# Fitting a nanobody to a bacterial GyrI-like domain

The target, a bacterial GyrI-like small molecule binding domain-containing protein: MGGKYAKALHKGTYEKLSEAYRYLLLKWLPDSGFELRDQPCFEVYLNRDPRRTKPENLKTEIYIPIK

The starting binder, a 126-residue nanobody: QVQLVESGGGLVQAGGSLRLSCAASGRTDDIYFMGWYRQAPGKQRELVAAILNDGSTEYGDFVKGRFTISRGNAKNTVYLQMNSLSVEDTAVYYCAAVTMRRLAPGSPLIDVKYYWGQGTQVTVSS

The two are predicted to dock like this:
Amino acid sequence: MGGKYAKALHKGTYEKLSEAYRYLLLKWLPDSGFELRDQPCFEVYLNRDPRRTKPENLKTEIYIPIK
Amino acid sequence: QVQLVESGGGLVQAGGSLRLSCAASGRTDDIYFMGWYRQAPGKQRELVAAILNDGSTEYGDFVKGRFTISRGNAKNTVYLQMNSLSVEDTAVYYCAAVTMRRLAPGSPLIDVKYYWGQGTQVTVSS
Repeated sequence: MGGKYAKALHKGTYEKLSEAYRYLLLKWLPDSGFELRDQPCFEVYLNRDPRRTKPENLKTEIYIPIK
Repeated sequence: QVQLVESGGGLVQAGGSLRLSCAASGRTDDIYFMGWYRQAPGKQRELVAAILNDGSTEYGDFVKGRFTISRGNAKNTVYLQMNSLSVEDTAVYYCAAVTMRRLAPGSPLIDVKYYWGQGTQVTVSS
């Protein structure tokens, strides 16, 4: 999984993750000057037990492969 | 496993119009958005337009109302209508799609991936 990544923290429901990706890929990335590498994006889910966490309090790190 | 095929590029005089098409095939049910990026020689690839699965759209600032993205009836094809073209619009235009999968509503995403087409050249002459 080498190479440069942009990292963002998403606090909220899993359904709202798509909104985070919309912002990162369509708004943030074009203004950043970075380009996507041909590697998948990935997430790190930071919750110990998501079944016991209110959906709006879920925490997910998003990694965008950039160059 | 999404394949994207662009068409519609070519040579056009300044002030003219072109319509680009992009057809997606393969596992297209997971597409969250499709859109267009462009890359001119010596420049970075930049967003031109995107259309999301809910029908909303995003445009690069340079578009200034000149381009319109739309989706075909089958939802696996997107179009970019490009009007009032200028020499600065000369670039290779790439179709892009982002897929997002989850096993069930309310579950975490299990796959987020970008796909690119081969690119189609748009050349605007003065």

The site on the target has a helical stretch that includes Tyr21, Arg22, Leu25, Leu26 and Pro30, a loop carrying Leu36, Asp38 and Pro40, and a strand running from Cys41 to Tyr45. Numbering is sequential along each chain and follows no antibody scheme.

Every structure and outcome here comes from computation, and none from an assay. Each trial makes substitutions in the current lead, the best binder so far, and is judged against it. We begin with a nanobody that has no reliable pose on the target.

## The binder's three CDR loops

Trial 1. Is there any predicted binding penalty from Y32H with S107D?

Prediction: Yes, a penalty. CDR1 gets a smaller ring and CDR3 a negative charge, but neither design docks reliably, so contacts cannot say why. We keep the starting design.

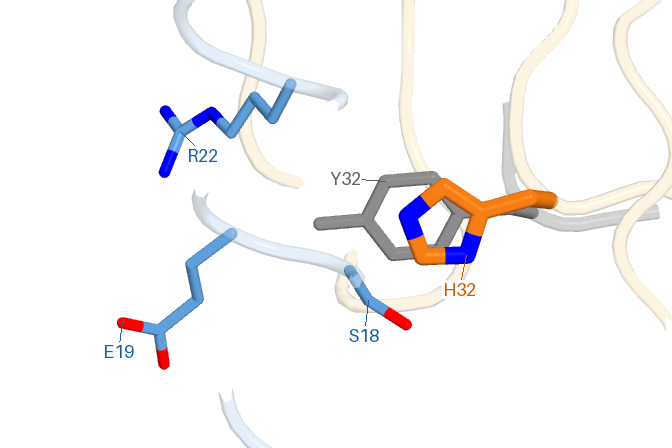
Y32H near target Ser18, Glu19 and Arg22, with the old side chain gray, the new one orange and target residues blue. Each close-up shows one of several predicted models, with close polar atoms joined by dashes; only those that persist from model to model count as bonds in the text.

Trial 2. Do P105S and Y114F, both in CDR3, weaken or strengthen the modelled grip?

Prediction: Neither, it is essentially unchanged. Binder Phe114 rests against target Leu25 and Leu36, and binder Ser105 grazes target Glu15. These contacts bring no clear advantage, and the pair is set aside.

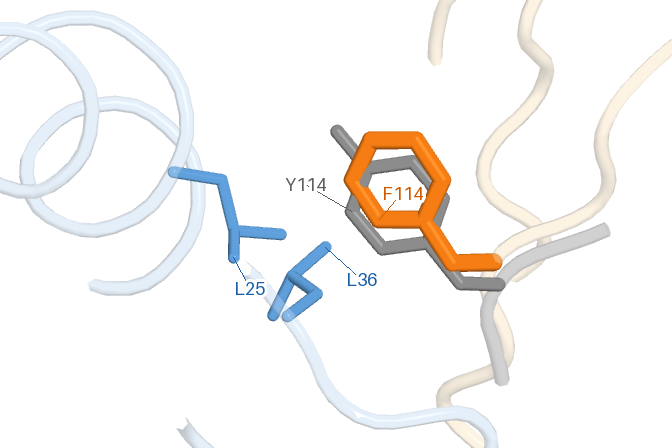
Y114F with target Leu25 and Leu36.

Trial 3. Which way does predicted binding move with F33V and L52A?

Prediction: Downward. Both trim hydrophobic side chains, in CDR1 and CDR2 respectively. They may remove useful surface, but without a dependable pose that is a guess.

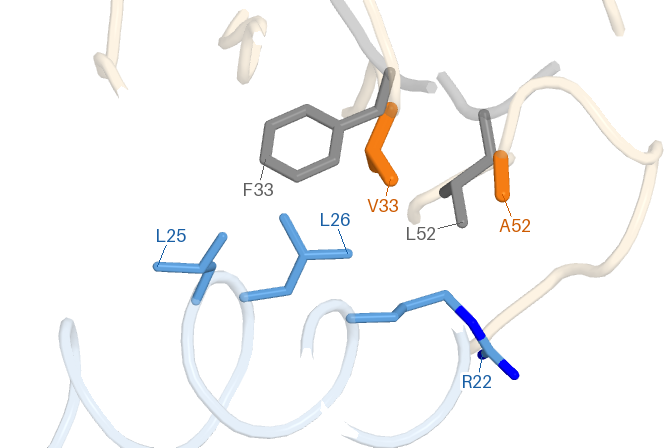
F33V and L52A near target Arg22, Leu25 and Leu26.

Trial 4. Consider E58W in CDR2 with M100S in CDR3. Do they raise, lower or preserve computed binding?

Prediction: They preserve it. One loop gains a large ring and the other loses hydrophobic bulk, yet the placement stays uncertain. The starting design is still the current lead.

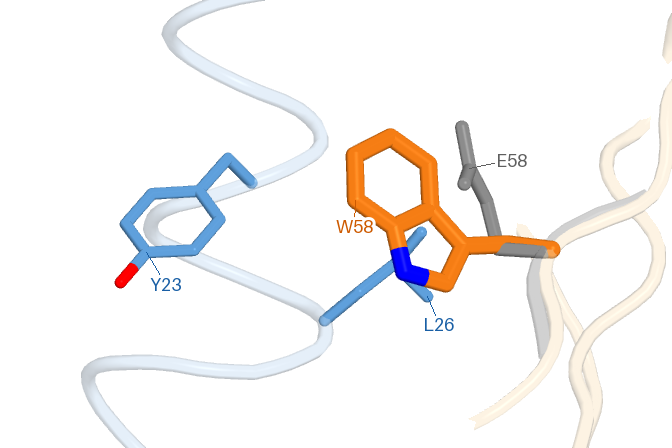
E58W near target Tyr23 and Leu26, with the earlier binder overlaid on the variant's pose.

Trial 5. Are L52F and L109W expected to make the binder stick better?

Prediction: Yes, they improve binding. A defined pose appears, with Phe52 of CDR2 lying against target Arg22 and Leu26. In CDR3, Trp109 contacts target Tyr21 and Cys41, pairs its backbone with that of Cys41, and hydrogen-bonds to target Glu43. Holding helix and strand together plausibly settles the nanobody, though we cannot divide the credit. Both substitutions carry forward.

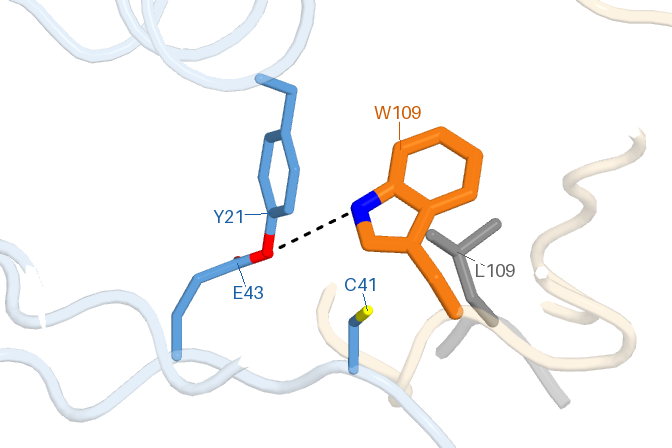
L109W with target Tyr21, Cys41 and Glu43, the earlier binder overlaid on the variant's pose.

## Around target Arg22, Leu25 and Leu26

Trial 6. Is M34I with E58D bad news for predicted binding?

Prediction: No, it is good news. Binder Asp58 keeps the glutamate's contact with target Leu26 and adds a salt bridge to target Arg22. That arginine gives up its bridge to binder Asp54 and bonds to the backbone of binder Thr57. The shorter acid may position its charge better. Binder residue 34, in CDR1, makes no lasting target contact in either form, but could contribute indirectly. Both join the current lead.

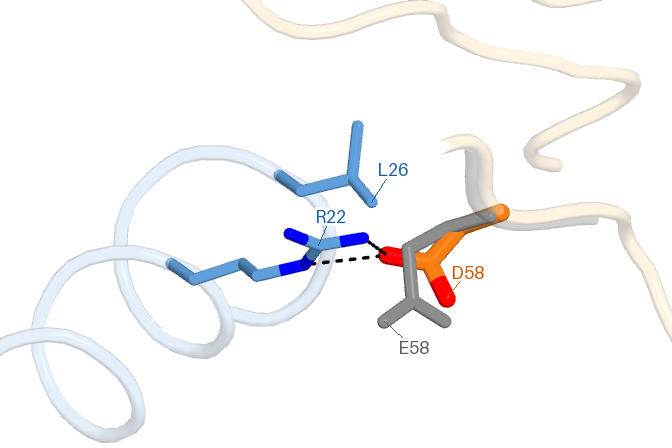
E58D with target Arg22 and Leu26.

Trial 7. Do T57E and V112A carry any computed binding penalty?

Prediction: Yes, a large one. In the current lead, Thr57 offers its backbone to target Arg22, and Val112 of CDR3 sits against target Leu25 and Cys41. The variant can no longer be placed reliably. Alanine may leave a hydrophobic gap, or the added acid may disturb CDR2.

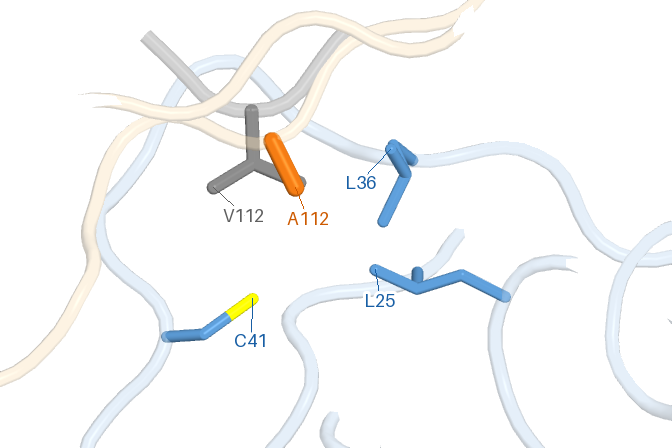
V112A near target Leu25, Leu36 and Cys41, with the variant overlaid on the earlier pose.

Trial 8. Would you expect A50L with F52Y to weaken or strengthen the grip?

Prediction: They weaken it greatly. Binder Ala50 and Phe52 both meet target Leu26, with the ring also against target Arg22, and after the changes the pose is uncertain. Crowding around that leucine is a reasonable inference, although the new hydroxyl could also be unwelcome.

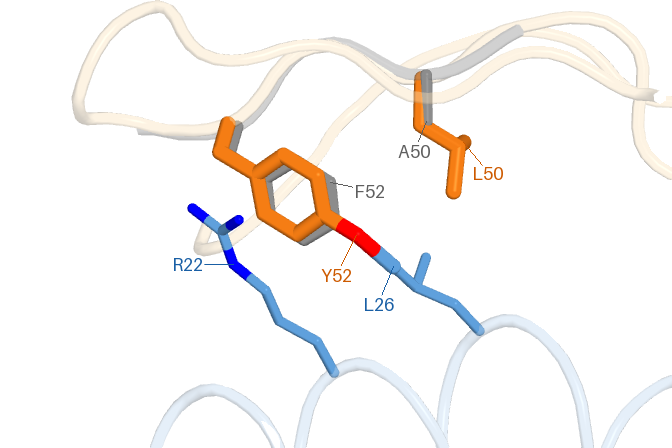
F52Y and A50L with target Arg22 and Leu26.

Trial 9. Where does modelled binding go with F33D and D58Y?

Prediction: Sharply downward. Binder Phe33 covers target Leu25 and Leu26, whereas aspartate only brushes Leu26. Binder Tyr58 cannot keep the salt bridge to target Arg22, which returns to binder Asp54, and binder Tyr32, Leu47 and Thr57 lose contacts too. The pair puts a charge beside leucines and removes one beside an arginine, and either could be costly.

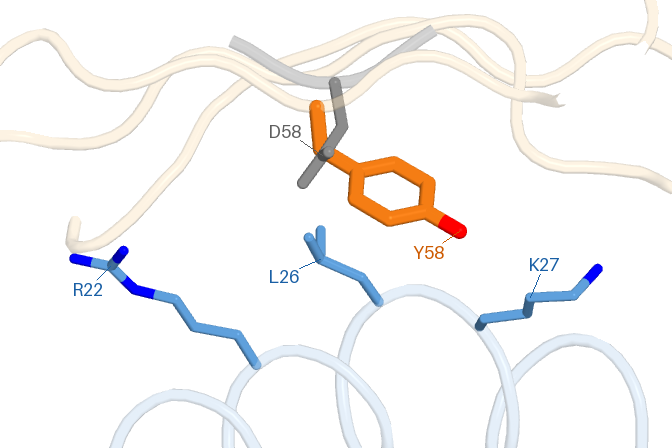
D58Y with target Arg22, Leu26 and Lys27.

Trial 10. Take V112L alone. Does it raise, lower or preserve predicted binding?

Prediction: It lowers it. Binder Leu112 still meets target Leu25, but trades target Cys41 for Leu36. Since both side chains are hydrophobic, shape is the likely issue: compact, beta-branched valine seems to fit better between helix and strand.

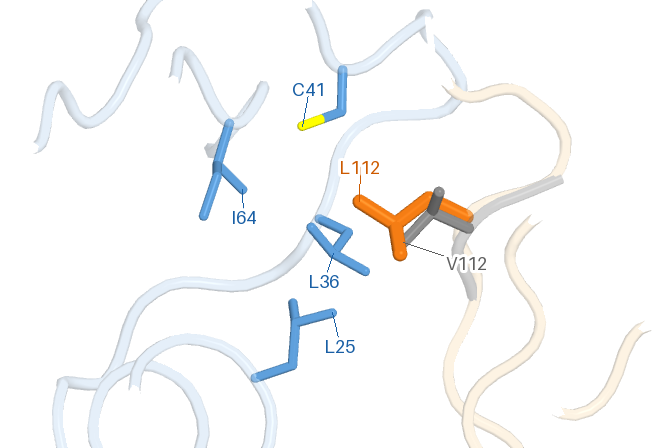
V112L with target Leu25, Leu36, Cys41 and Ile64.

Trial 11. Do A50V and K113V make the binder stick better in the model?

Prediction: No, they make binding far worse. No dependable pose remains. In the current lead, Lys113 only skims target Leu36 and Asp38, while Ala50 lies against target Leu26. Enlarging that alanine has now twice accompanied a lost pose, which suggests limited room, though losing a positive charge near target Asp38 may matter too.

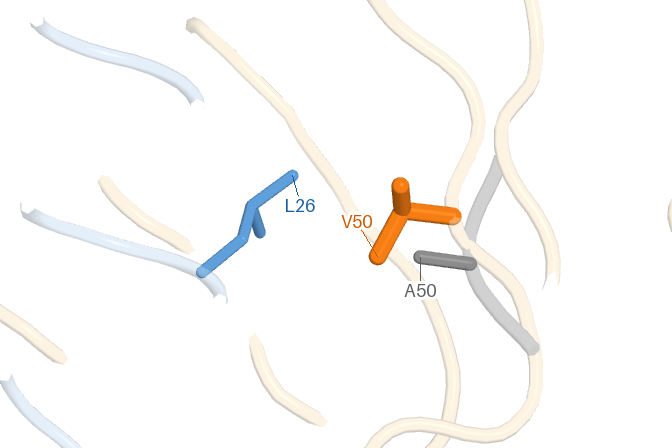
A50V beside target Leu26.

## CDR3 and the target's loop and strand

Trial 12. Is W109V with Y114F bad news for computed binding?

Prediction: Yes, very bad news. Binder Val109 still reaches target Tyr21 and Glu43 but loses the backbone pairing with target Cys41. Lacking a hydroxyl, binder Phe114 drops the hydrogen bond to the backbone of target Leu25, and it no longer touches target Leu29. Binder Tyr32 and Met100 also come away from that same Leu25. Y114F was part of a neutral pair in trial 2, but its parent had no settled pose to disturb. The design from trial 6 remains the current lead.

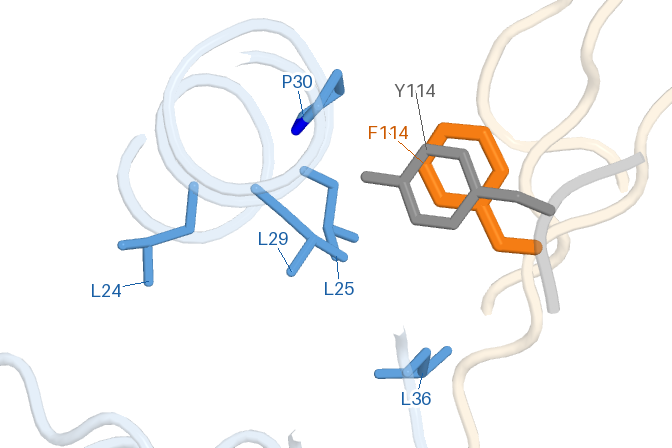
Y114F with target Leu25, Leu29, Pro30 and Leu36.

Trial 13. Any predicted binding penalty from W109Q alone?

Prediction: None, it is a bonus. Binder Gln109 gives up the tryptophan's hydrogen bonds and only lightly touches target Pro40, Cys41 and Phe42. Its neighbours rearrange, however. Although a few of their contacts disappear, binder Pro108 now pairs backbone to backbone with target Glu43, and binder Leu103 meets target Pro40. The gain seems to come from how the whole loop lies along the strand. Gln109 carries forward.

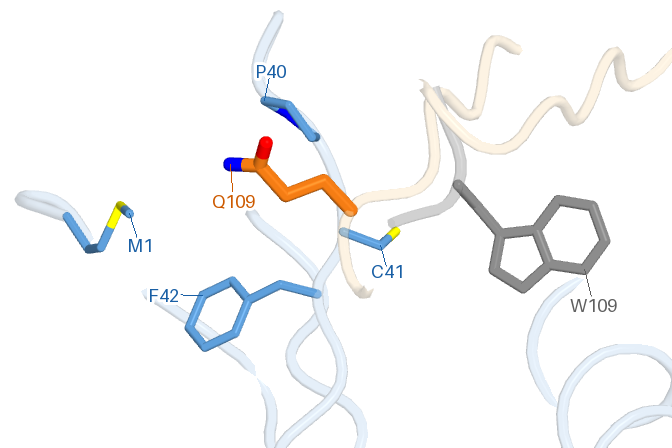
W109Q near target Pro40, Cys41 and Phe42, with the earlier binder overlaid on the variant's pose.

Trial 14. Do F52D and Y114I loosen or tighten the modelled grip?

Prediction: They loosen it. Binder Asp52 forms a salt bridge with target Arg22 but leaves target Leu26. Binder Ile114 retains only target Leu36, losing the tyrosine's hydrogen bond and its contacts with target Leu25, Leu29 and Pro30. Binder Tyr32 and Arg45 lose contacts as well. The new charge pair apparently cannot repay the loss of two rings.

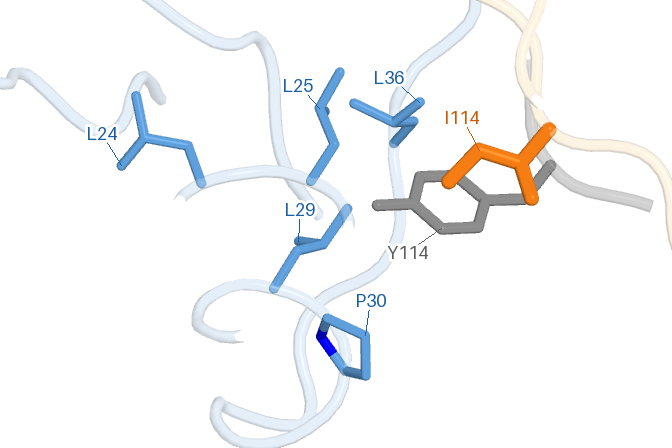
Y114I with target Leu25, Leu29, Pro30 and Leu36.

Trial 15. In which direction do F33M and I110Y move predicted binding?

Prediction: Far downward. Binder Met33 keeps target Leu26 but loses Leu25. Binder Tyr110 preserves the isoleucine's backbone pairing with target Cys41 and gains a contact with target Tyr21 and a hydrogen bond to Glu43, yet no longer nestles against the cysteine. Binder Tyr32 and Arg45 also release target Arg22 and Pro30, respectively. Poorer hydrophobic fit may outweigh the additions, with either substitution responsible.

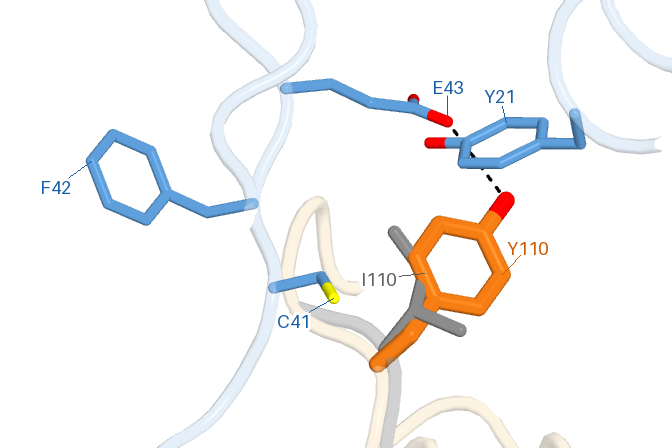
I110Y with target Tyr21, Cys41, Phe42 and Glu43.

## Around target Tyr21, Glu43 and Tyr45

Trial 16. Consider Y32W with P108V. Is computed binding raised, lowered or preserved?

Prediction: It is preserved. Binder Trp32 adds target Tyr21 to the existing contacts with Arg22 and Leu25. Binder Val108, like proline, touches target Glu43 and Tyr45 and keeps the backbone bond to Glu43. Both positions appear tolerant, and the current lead stays.

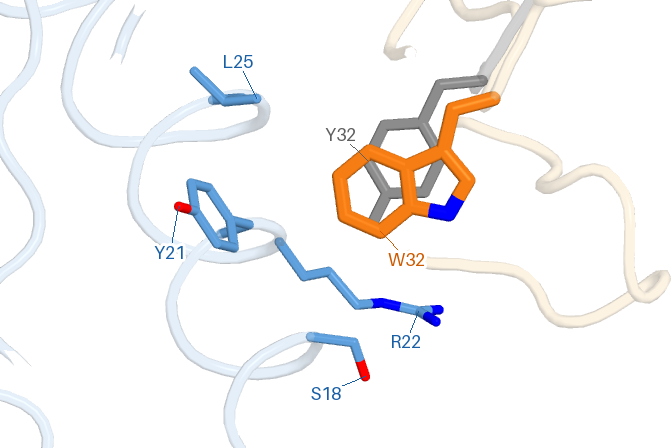
Y32W with target Ser18, Tyr21, Arg22 and Leu25.

Trial 17. Should we expect F52W and P108Y to make the binder stick better?

Prediction: No, binding stays roughly where it was. Binder Trp52 covers target Arg22 and Leu26 as phenylalanine does, while the arginine switches its salt bridge from binder Asp58 to Asp54. Binder Tyr108 keeps the backbone bond to target Glu43 and the contact with Tyr45. These look like even exchanges, and neither is kept.

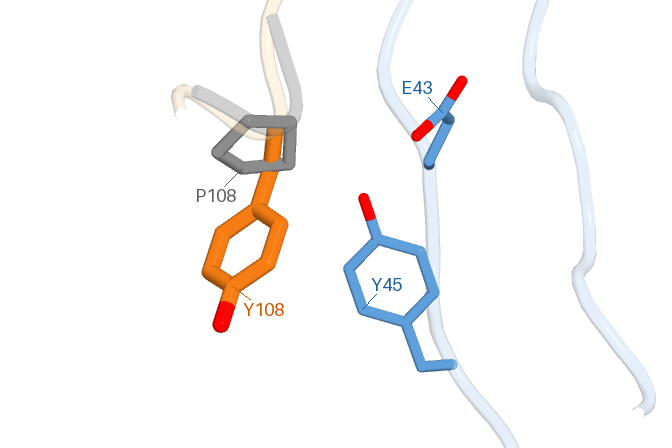
P108Y with target Glu43 and Tyr45.

Trial 18. Are Y32F and R102Q bad news for modelled binding?

Prediction: No, neither good nor bad. Binder Phe32 lies against target Tyr21, Arg22 and Leu25 without needing a hydroxyl. In CDR3, Gln102 loses the arginine's salt bridge to target Glu43. Either that bridge contributes little, or gains such as binder Met100 meeting target Leu25 offset it. The current lead is unchanged.

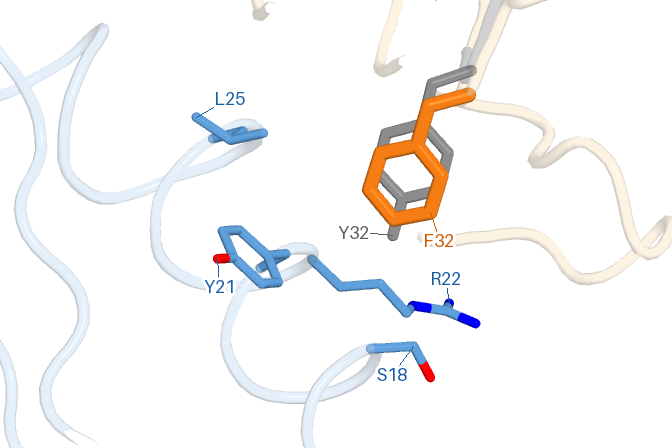
Y32F with target Ser18, Tyr21, Arg22 and Leu25.

Trial 19. Is there a predicted binding penalty from R102K with P108H?

Prediction: Yes, a penalty. Binder Lys102 loses the bridge to target Glu43, while binder His108 keeps its backbone bond to that residue and its contact with target Tyr45. Similar contact changes were tolerated separately in trials 17 and 18, so the contacts do not readily explain this result. The pair is dropped.

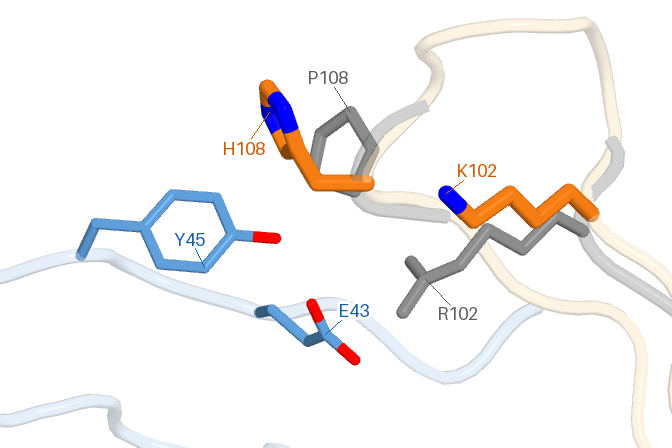
P108H and R102K with target Glu43 and Tyr45.

## The whole interface

The best design overall comes from trial 13 and differs from the start by M34I, L52F, E58D and L109Q. It has a confidently modelled interface and is predicted to bind far better than the starting nanobody.

Its sequence: QVQLVESGGGLVQAGGSLRLSCAASGRTDDIYFIGWYRQAPGKQRELVAAIFNDGSTDYGDFVKGRFTISRGNAKNTVYLQMNSLSVEDTAVYYCAAVTMRRLAPGSPQIDVKYYWGQGTQVTVSS

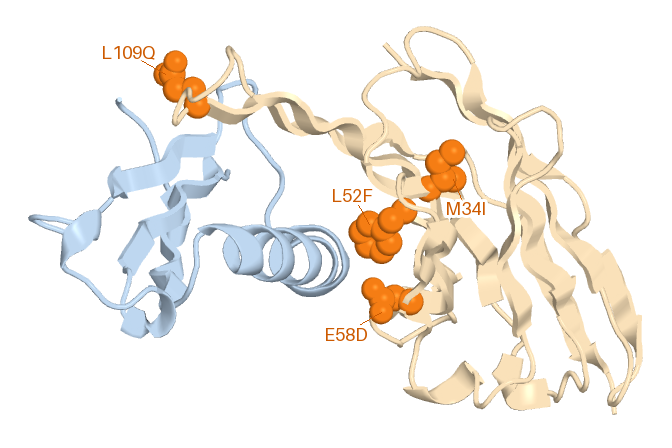
The final complex, with the target pale blue, the binder pale orange and side chains that differ from the start as orange spheres.

What does this target want from a binder? The predictions favor aromatic cover over its Leu25 and Leu26 and the stem of Arg22. The binder supplies this with Phe33, phenylalanine or tryptophan at 52, and tyrosine, phenylalanine or tryptophan at 32, while its Asp58 answers the arginine's charge. Binder Tyr114 spans target Leu25, Leu29, Pro30 and Leu36 and hydrogen-bonds to the helix backbone. The nanobody's framework residues Tyr37, Arg45 and Leu47 also meet this helix, though no trial changes them.

Along the strand, the predictions favor a CDR3 whose backbone pairs with target Glu43 and Cys41 through binder positions 108 and 110. Single substitutions support glutamine over tryptophan at binder 109 and valine over leucine at 112. Binder Arg102 and Lys113 add salt bridges to target Glu43 and Asp38, though the first may be dispensable.

The predictions argue against enlarging binder Ala50, shrinking its Val112, putting tyrosine at 110, removing the rings at 33 and 52, or giving up the tyrosine at 114. Each of these cautions rests on paired substitutions, so the blame on any one position remains an inference.